Student: The target is the VHS domain of Class E vacuolar protein-sorting machinery protein HSE1 from Chaetomium globosum.

Target sequence: ATDENQTSEDWGAIMEICDRVAGDANGPKESVASLIKRLAHRNANVQLYTLEVANALSQNCGKNMHRELSSRAFTDALLKLANDRNTHTQVKAKILERMKDWSDMFKSDPDLGIMYDAFYRLKQSNPTLQ

Starting nanobody: EVQLLESGGGEVQPGGSLRLSCAASGFTLSSFAMSWYRQAPGKQREWVSVITTGGRTAYAESVKGRFTISRDNAKNTLYLQMSSLRAEDTAVYYCAKHPDDPFVPEKYWGQGTLVTVKP

In silico complex, binder last:
């Protein structure tokens, strides 16, 4: 299932972003700042693409990227968007899915606990989550 | 102003080779990530390969080991060397210019060149 490419992911752009992140010590921090800015965009397709980019960064860019993703700034942006009444249901569902995956991915690293805490708070706000 | 012109497509037998070219004008090709995509009839367009601004390359699993992306900066031209071609490689192949900001999803597309691998 996970090794089947069912979606039209923009791997070309994703690989360029990952290359820039790897080539710059501030790359992970700067990429998270860009992700946060684009999550604030009101277009749901921009928000969904942004979440897909964040997922790819988490899968491809190592522990320095994980540290920036499991940060107060990024998790607050995700929670703000997930809890906003105007956010498209598809975006809310994707945020929940991504935070679940990241919480599982990061749970064994004591430096990455912020993501788990944020996901727990989101689940408390949405008790019908699976 | 920006123009991408693909060429080199054609008919080939299974196991054969082709080299696709994408002549770029209106921008410096090496300043942008460049990709090849393909679209078989009735299917979604799928990513094939990228060369990043830093010159690193990546490939879809289905073509890894058989296709090679490269660029010639003096000719402002992107290439896709295809070998060990299979029937499932039949598609229209597109050159794509990624935007300067890679977080922006819009790309500039060429017109495409048809590759047909005959059974």
């Amino acid at each position: 299932a996970t090794d089947e490419n069912q979606t039209s992911e923009d791997w070309g752009a994703i690989m360029e972003i990952c290359d820039r992140v790897a080539g710059d010590a501030n790359g992970p921090k700067e990429s998270v700042a860009s992700l946060i800015k684009r999550l604030a965009h009101r277009n749901a397709n921009v928000q969904l693409y942004t979440l897909e980019v964040a997922n790819a960064l988490s899968q491809n860019c190592g522990k320095n990227m994980h540290r920036e993703l499991s940060s107060r700034a990024f998790t607050d942006a995700l929670l703000k968007l997930a809890n906003d009444r105007n956010t498209h249901t598809q975006v809310k569902a994707k945020i929940l899915e991504r935070m679940k995956d990241w919480s599982d991915m990061f749970k064994s690293d004591p430096d990455l606990g912020i993501m788990y805490d944020a996901f727990y708070r989101l689940k408390q706000s949405n008790p019908t989550l699976q | 102003e920006v123009q991408l012109l693909e060429s080199g497509g054609g008919e080939v037998q299974p196991g054969g080779s082709l080299r696709l070219s994408c002549a770029a004008s209106g921008f410096t090709l090496s300043s942008f990530a460049m990709s090849w995509y393909r679209q078989a009839p009735g299917k979604q367009r799928e990513w094939v390969s990228v060369i990043t601004t830093g010159g690193r390359t990546a490939y879809a699993e289905s073509v890894k080991g058989r296709f090679t992306i490269s660029r010639d900066n003096a000719k402002n031209t992107l290439y896709l060397q295809m070998s060990s071609l299979r029937a499932e490689d039949t598609a229209v192949y597109y050159c794509a210019k990624h935007p300067d900001d890679p977080f922006v999803p819009e790309k500039y597309w060429g017109q495409g060149t048809l590759v047909t691998v005959k059974p």

Tutor: All structures and mutation effects here are inferred from computational predictions, not measured.

Student: Numbering sequentially along each chain, the first trial mutates the binder's S to R at position 35, in CDR1. The serine grazes target G12. Is the predicted binding better, worse or equivalent?

Tutor: Far worse, so the starting design remains our baseline. No reliable binding pose emerges, perhaps because arginine is too long to fit against the target helix.

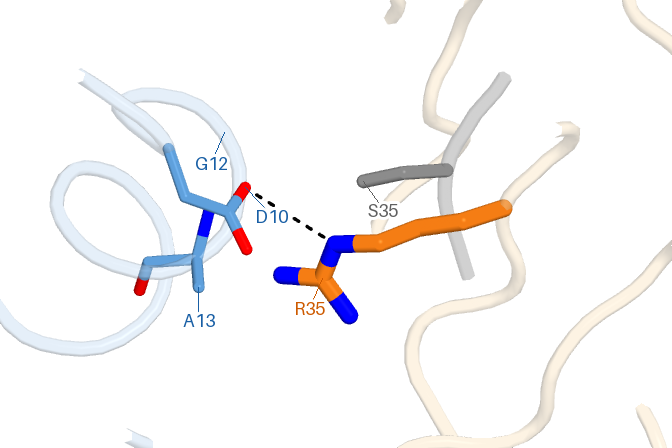
S to R at position 35 near target D10, G12 and A13, with the old side chain gray, the new one orange and target residues blue. Only one of the repeated predictions is pictured each time, with dashes for its possible hydrogen bonds; the text goes by what most predictions agree on, which may be fewer bonds.

Student: In CDR3, H98 rests against target G12 and A13. True or false: H to W at position 98 leaves predicted binding about equal?

Tutor: False; it is predicted to be far worse, with no convincing complex. Tryptophan's double ring probably needs more room than this close approach allows.

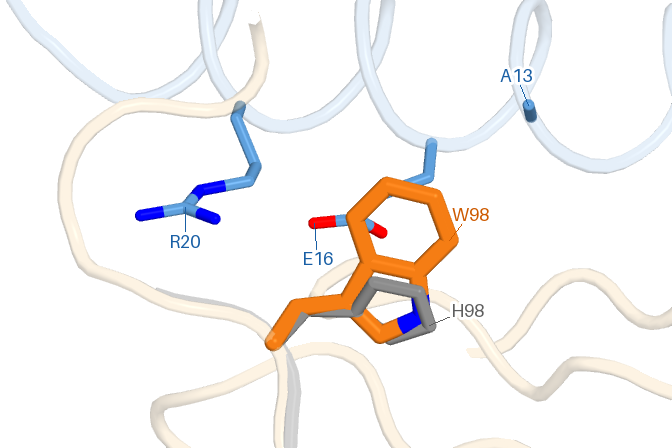
H to W at position 98, with target A13, E16 and R20 and the old binder overlaid on the new pose.

Student: In CDR2, T53 packs against target E16 and hydrogen-bonds to it, including through backbone. If built, would T to H at position 53 beat the baseline?

Tutor: Probably not; they are predicted to be even. Histidine keeps only the backbone bond, while contacts shift elsewhere, so threonine's side chain seems dispensable. Ties leave the baseline unchanged.

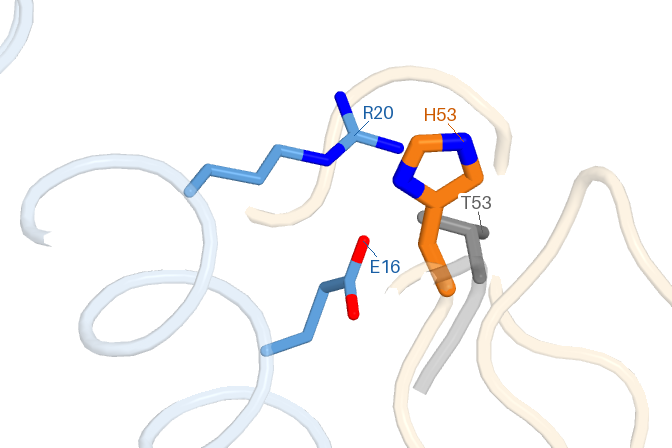
T to H at position 53, with target E16 and R20.

Student: Return to the histidine against target G12 and A13. Is H to T at position 98 better, worse or equivalent?

Tutor: Worse, by prediction. Threonine retains only the contact with A13. Despite new framework contacts, binder T52 and P102 lose packing on target E16, and binder D100 loses its backbone bond to target R20. Since larger and smaller replacements both suffer, histidine may have the shape this spot needs.

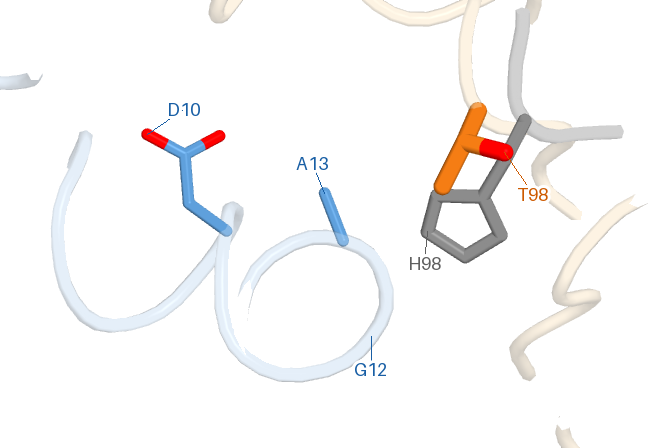
H to T at position 98, with target D10, G12 and A13.

Student: In CDR1, F32 makes no lasting target contact. True or false: F to Y at position 32 leaves predicted binding about equal?

Tutor: True. Tyrosine makes no steady contact either, so its added hydroxyl presumably has little to offer.

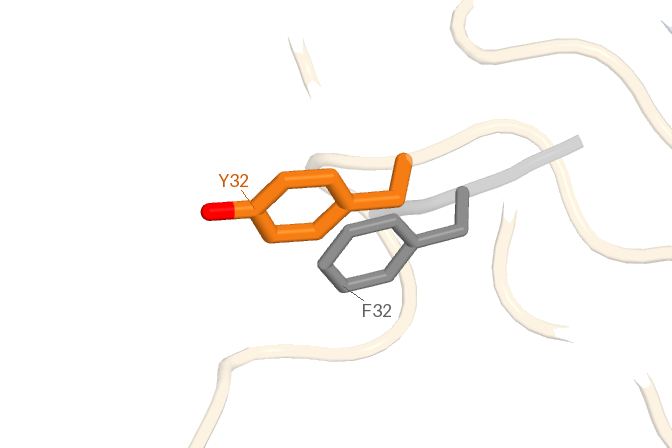
F to Y at position 32, with no target residue close enough to draw.

Student: Its neighbor A33 touches target E16. Would A to I at position 33 beat the baseline?

Tutor: Most likely, yes; predicted binding improves, and this becomes the baseline. Isoleucine reaches target G12 as well as E16. Glycine leaves the helix surface exposed, and covering it may outweigh the contacts lost by binder V50 and T52.

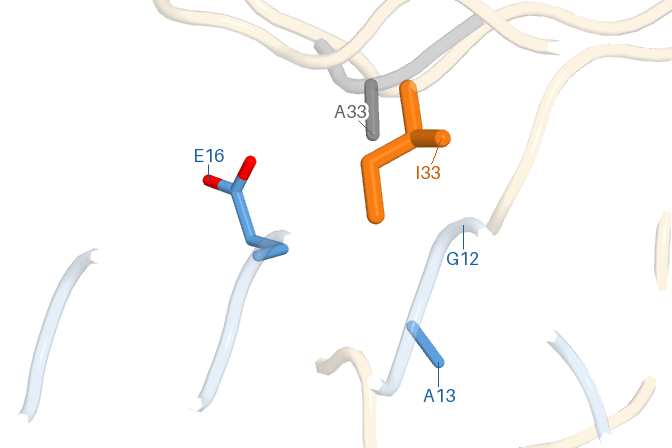
A to I at position 33, with target G12, A13 and E16.

Student: In CDR2, T57 only brushes target M15. How does T to L at position 57 compare: better, worse or equivalent?

Tutor: Equivalent in the predictions. Leucine also just skims M15, so its extra hydrophobic surface probably goes unused.

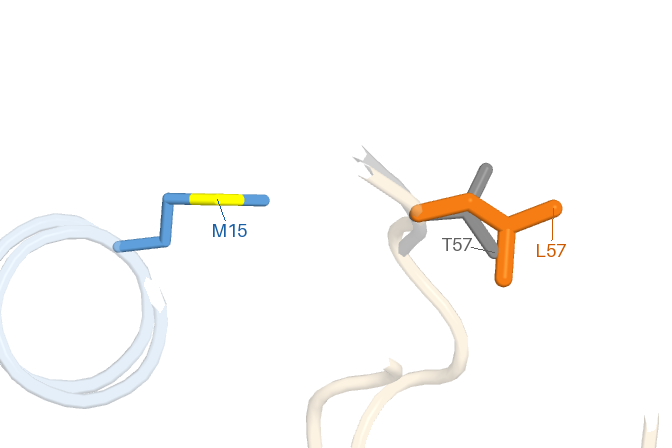
T to L at position 57, with target M15.

Student: In CDR3, P102 nestles against target A13, I17 and R20. Suppose I claim that P to D at position 102 makes little difference.

Tutor: False; predicted binding is far worse, and no dependable pose is found. Although target R20 could pair with a carboxylate, placing charge against A13 and I17 is probably costly, as is losing proline's rigidity.

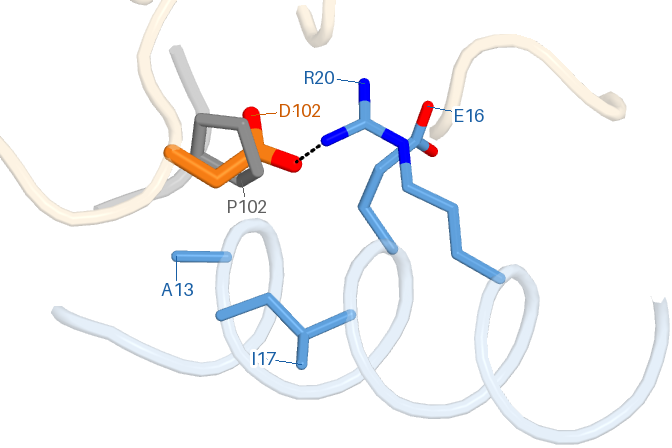
P to D at position 102, with target A13, E16, I17 and R20.

Student: Back at the threonine bordering target M15, would T to I at position 57 outperform the baseline?

Tutor: Probably not; the prediction is a tie, so threonine stays. Like leucine, isoleucine hardly reaches M15, suggesting a tolerant position at the rim.

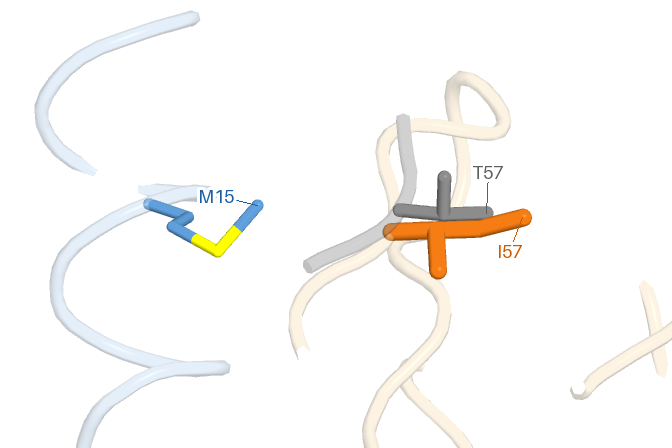
T to I at position 57, with target M15.

Student: In CDR3, P105 lies against target Y49. Evaluate P to S at position 105: better, worse or equivalent?

Tutor: Probably worse, though the prediction leaves some doubt. Serine keeps the Y49 contact and adds target D3, so the contacts don't explain a decline. The loop may miss proline's stiffness.

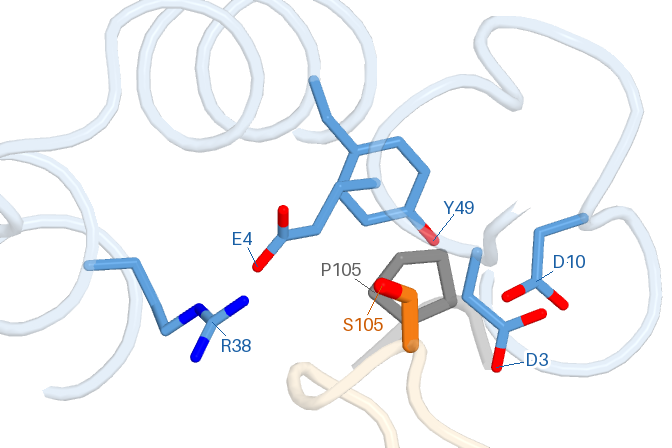
P to S at position 105, with target D3, E4, D10, R38 and Y49.

Student: In CDR2, A58 sits against target M15. True or false: A to F at position 58 roughly matches the baseline?

Tutor: False; it is expected to bind far worse, and the binder cannot be placed with confidence. Alanine already reaches M15, so a phenyl ring likely crowds it.

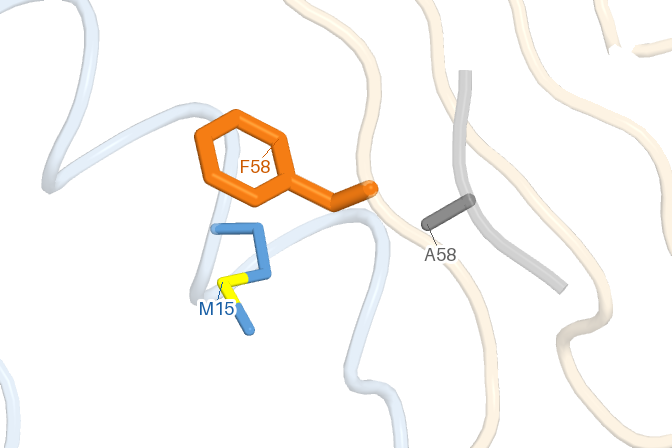
A to F at position 58, with target M15.

Student: In the same loop, R56 contacts target M15 and forms a salt bridge with target D19. Would R to F at position 56 beat the baseline?

Tutor: Probably not; it is predicted to fall far short, without a credible pose. Phenylalanine might suit methionine, but it cannot replace the charge pairing with D19, which is likely the important loss.

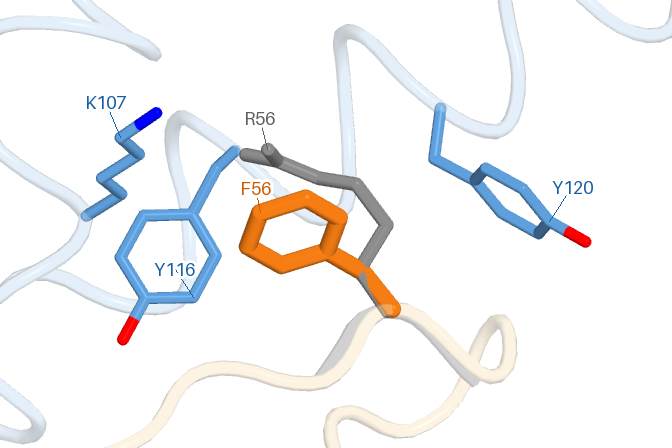
R to F at position 56, with target K107, Y116 and Y120 and the old binder overlaid on the new pose.

Student: Consider again the proline against target A13, I17 and R20. Is P to W at position 102 better, worse or equivalent?

Tutor: Far worse in the predictions, with no trustworthy arrangement of the pair. A large hydrophobic residue fails as a small charged one does, suggesting that proline's compact ring and backbone constraint matter.

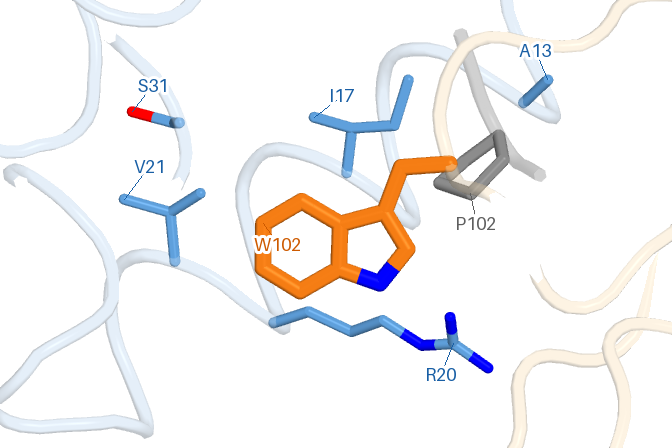
P to W at position 102, with target A13, I17, R20, V21 and S31.

Student: In CDR2, V50 covers target G12. True or false: V to H at position 50 leaves predicted binding about equal?

Tutor: False; modelled binding is far worse and the pose is uncertain. A larger, polar ring probably fits poorly where valine lies close to the helix.

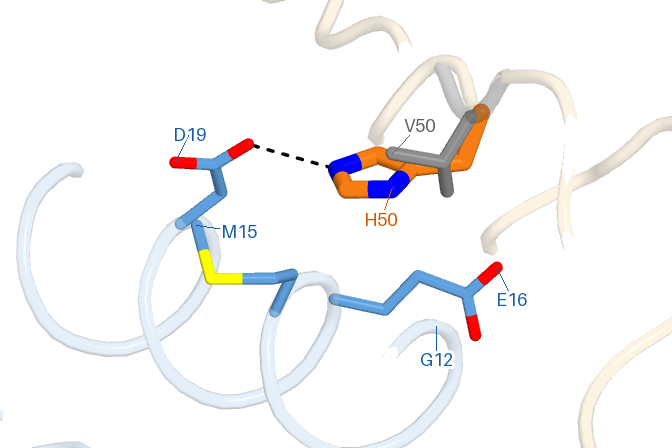
V to H at position 50, with target G12, M15, E16 and D19 and the old binder overlaid on the new pose.

Student: In the baseline's CDR3, D100 only grazes target R20. Would D to E at position 100 come out ahead?

Tutor: Most likely, yes, though the predicted gain is slight. It joins I33 in the baseline. Glutamate also scarcely touches R20, so contacts don't explain the gain; its longer reach might help the opposite charges attract.

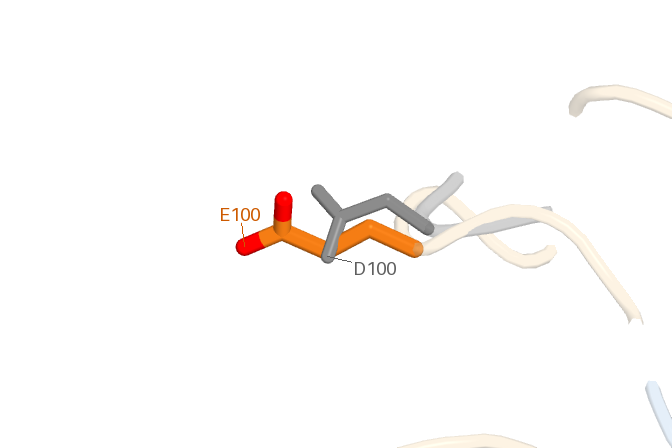
D to E at position 100, with no target residue close enough to draw.

Student: Binder P105 still rests on target Y49. Is P to M at position 105 better, worse or equivalent?

Tutor: It is computed to be worse. Methionine touches target V46 as well as Y49, but as with serine, added contact brings no benefit. Both results hint that proline helps shape the loop.

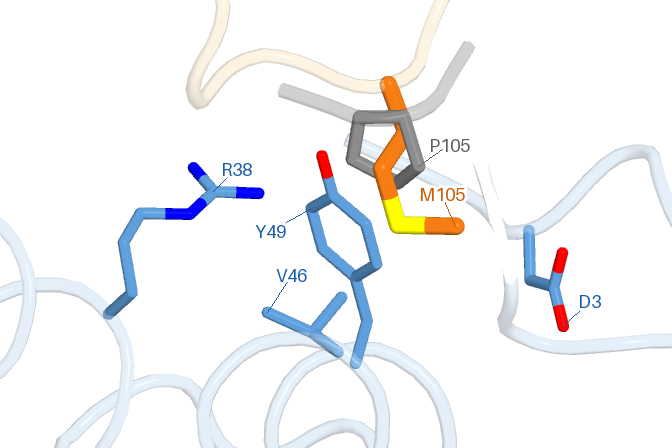
P to M at position 105, with target D3, R38, V46 and Y49.

Student: Binder E100 is just within reach of target R20. True or false: E to P at position 100 makes little difference?

Tutor: False; predicted binding is worse. Proline has the same marginal contact, but it removes the negative charge that aspartate and glutamate share, and it may distort the loop.

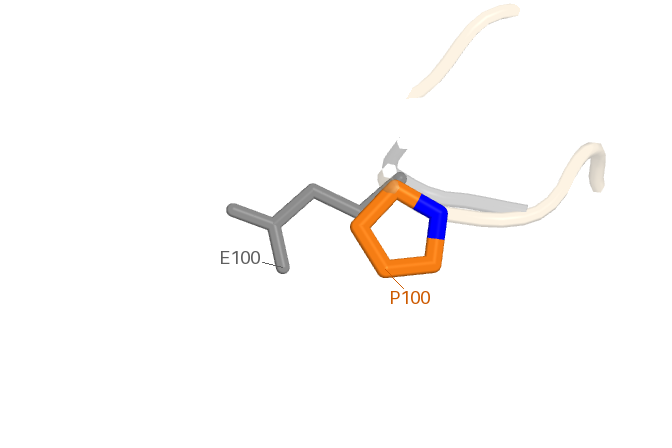
E to P at position 100, with no target residue close enough to draw.

Student: In CDR3, K107 lightly touches target E9 and D10. Would K to N at position 107 beat the baseline?

Tutor: Probably not; it falls far short in the predictions, yielding no well-defined complex. Such light contact hardly explains that, but lysine's attraction to the acidic pair could matter without tight packing.

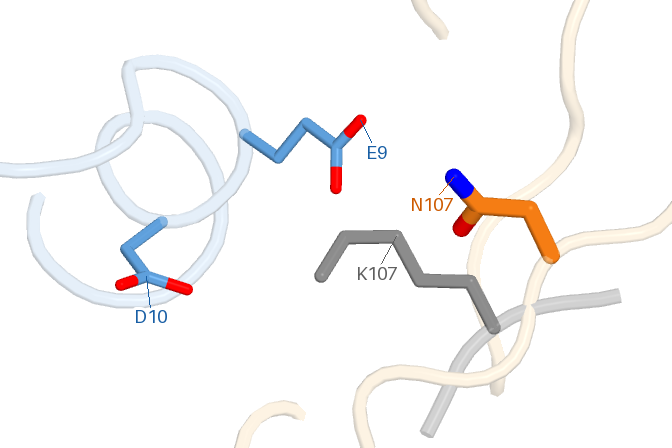
K to N at position 107, with target E9 and D10.

Student: In CDR1, I33 lies across target G12 and E16. Evaluate I to V at position 33: better, worse or equivalent?

Tutor: Better, by prediction, and valine enters the baseline. It touches the same residues, so the reason is uncertain. It may reach G12, which alanine misses, while fitting more easily than isoleucine.

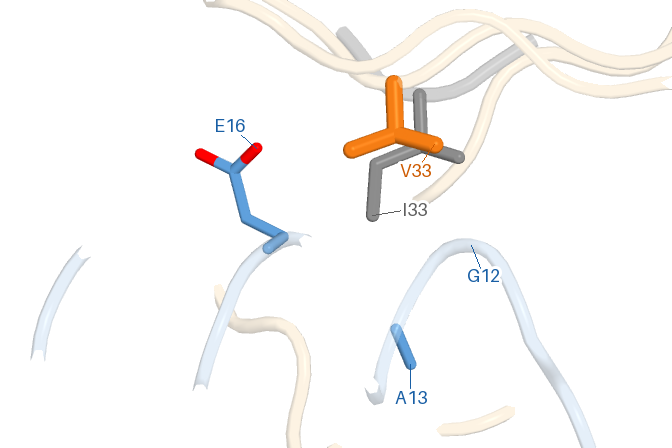
I to V at position 33, with target G12, A13 and E16.

Student: Which design is best overall?

Tutor: The one carrying A to V at position 33 and D to E at position 100. It is predicted to bind far better than the start, with moderate confidence in the modelled interface.

Final sequence: EVQLLESGGGEVQPGGSLRLSCAASGFTLSSFVMSWYRQAPGKQREWVSVITTGGRTAYAESVKGRFTISRDNAKNTLYLQMSSLRAEDTAVYYCAKHPEDPFVPEKYWGQGTLVTVKP

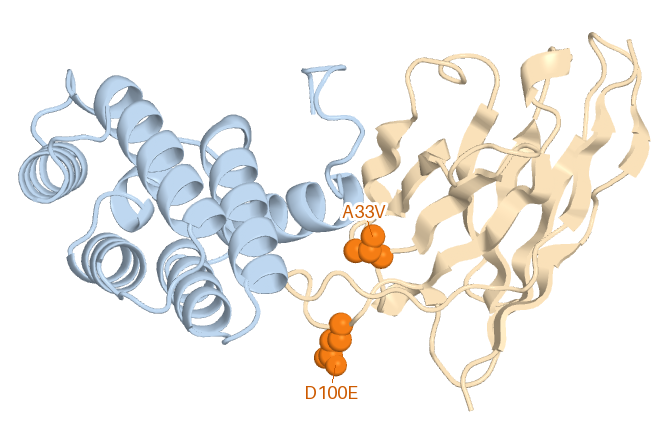
The final complex, with the target pale blue, the binder pale orange and the changed side chains, V33 and E100, as orange spheres.

Student: What does this target want from a binder?

Tutor: The predictions favor compact side chains against the helix bearing target G12, M15 and E16: valine at binder positions 33 and 50, alanine at 58 and histidine at 98. In CDR3, they favor proline at 102, against target A13 and I17, and at 105, against target Y49. Binder W47 covers target W11, and binder F103 meets target I17, L35 and V53, though no trial tests either aromatic.

They also favor complementary charges: binder R56 for target D19, binder K107 for target D10 and, more tentatively, binder E100 near target R20. Binder positions 32, 53 and 57 tolerate the mutations tried. For predicted binding, avoid added bulk at 35, 50, 58 and 98, shrinking H98, replacing either proline or removing those charges.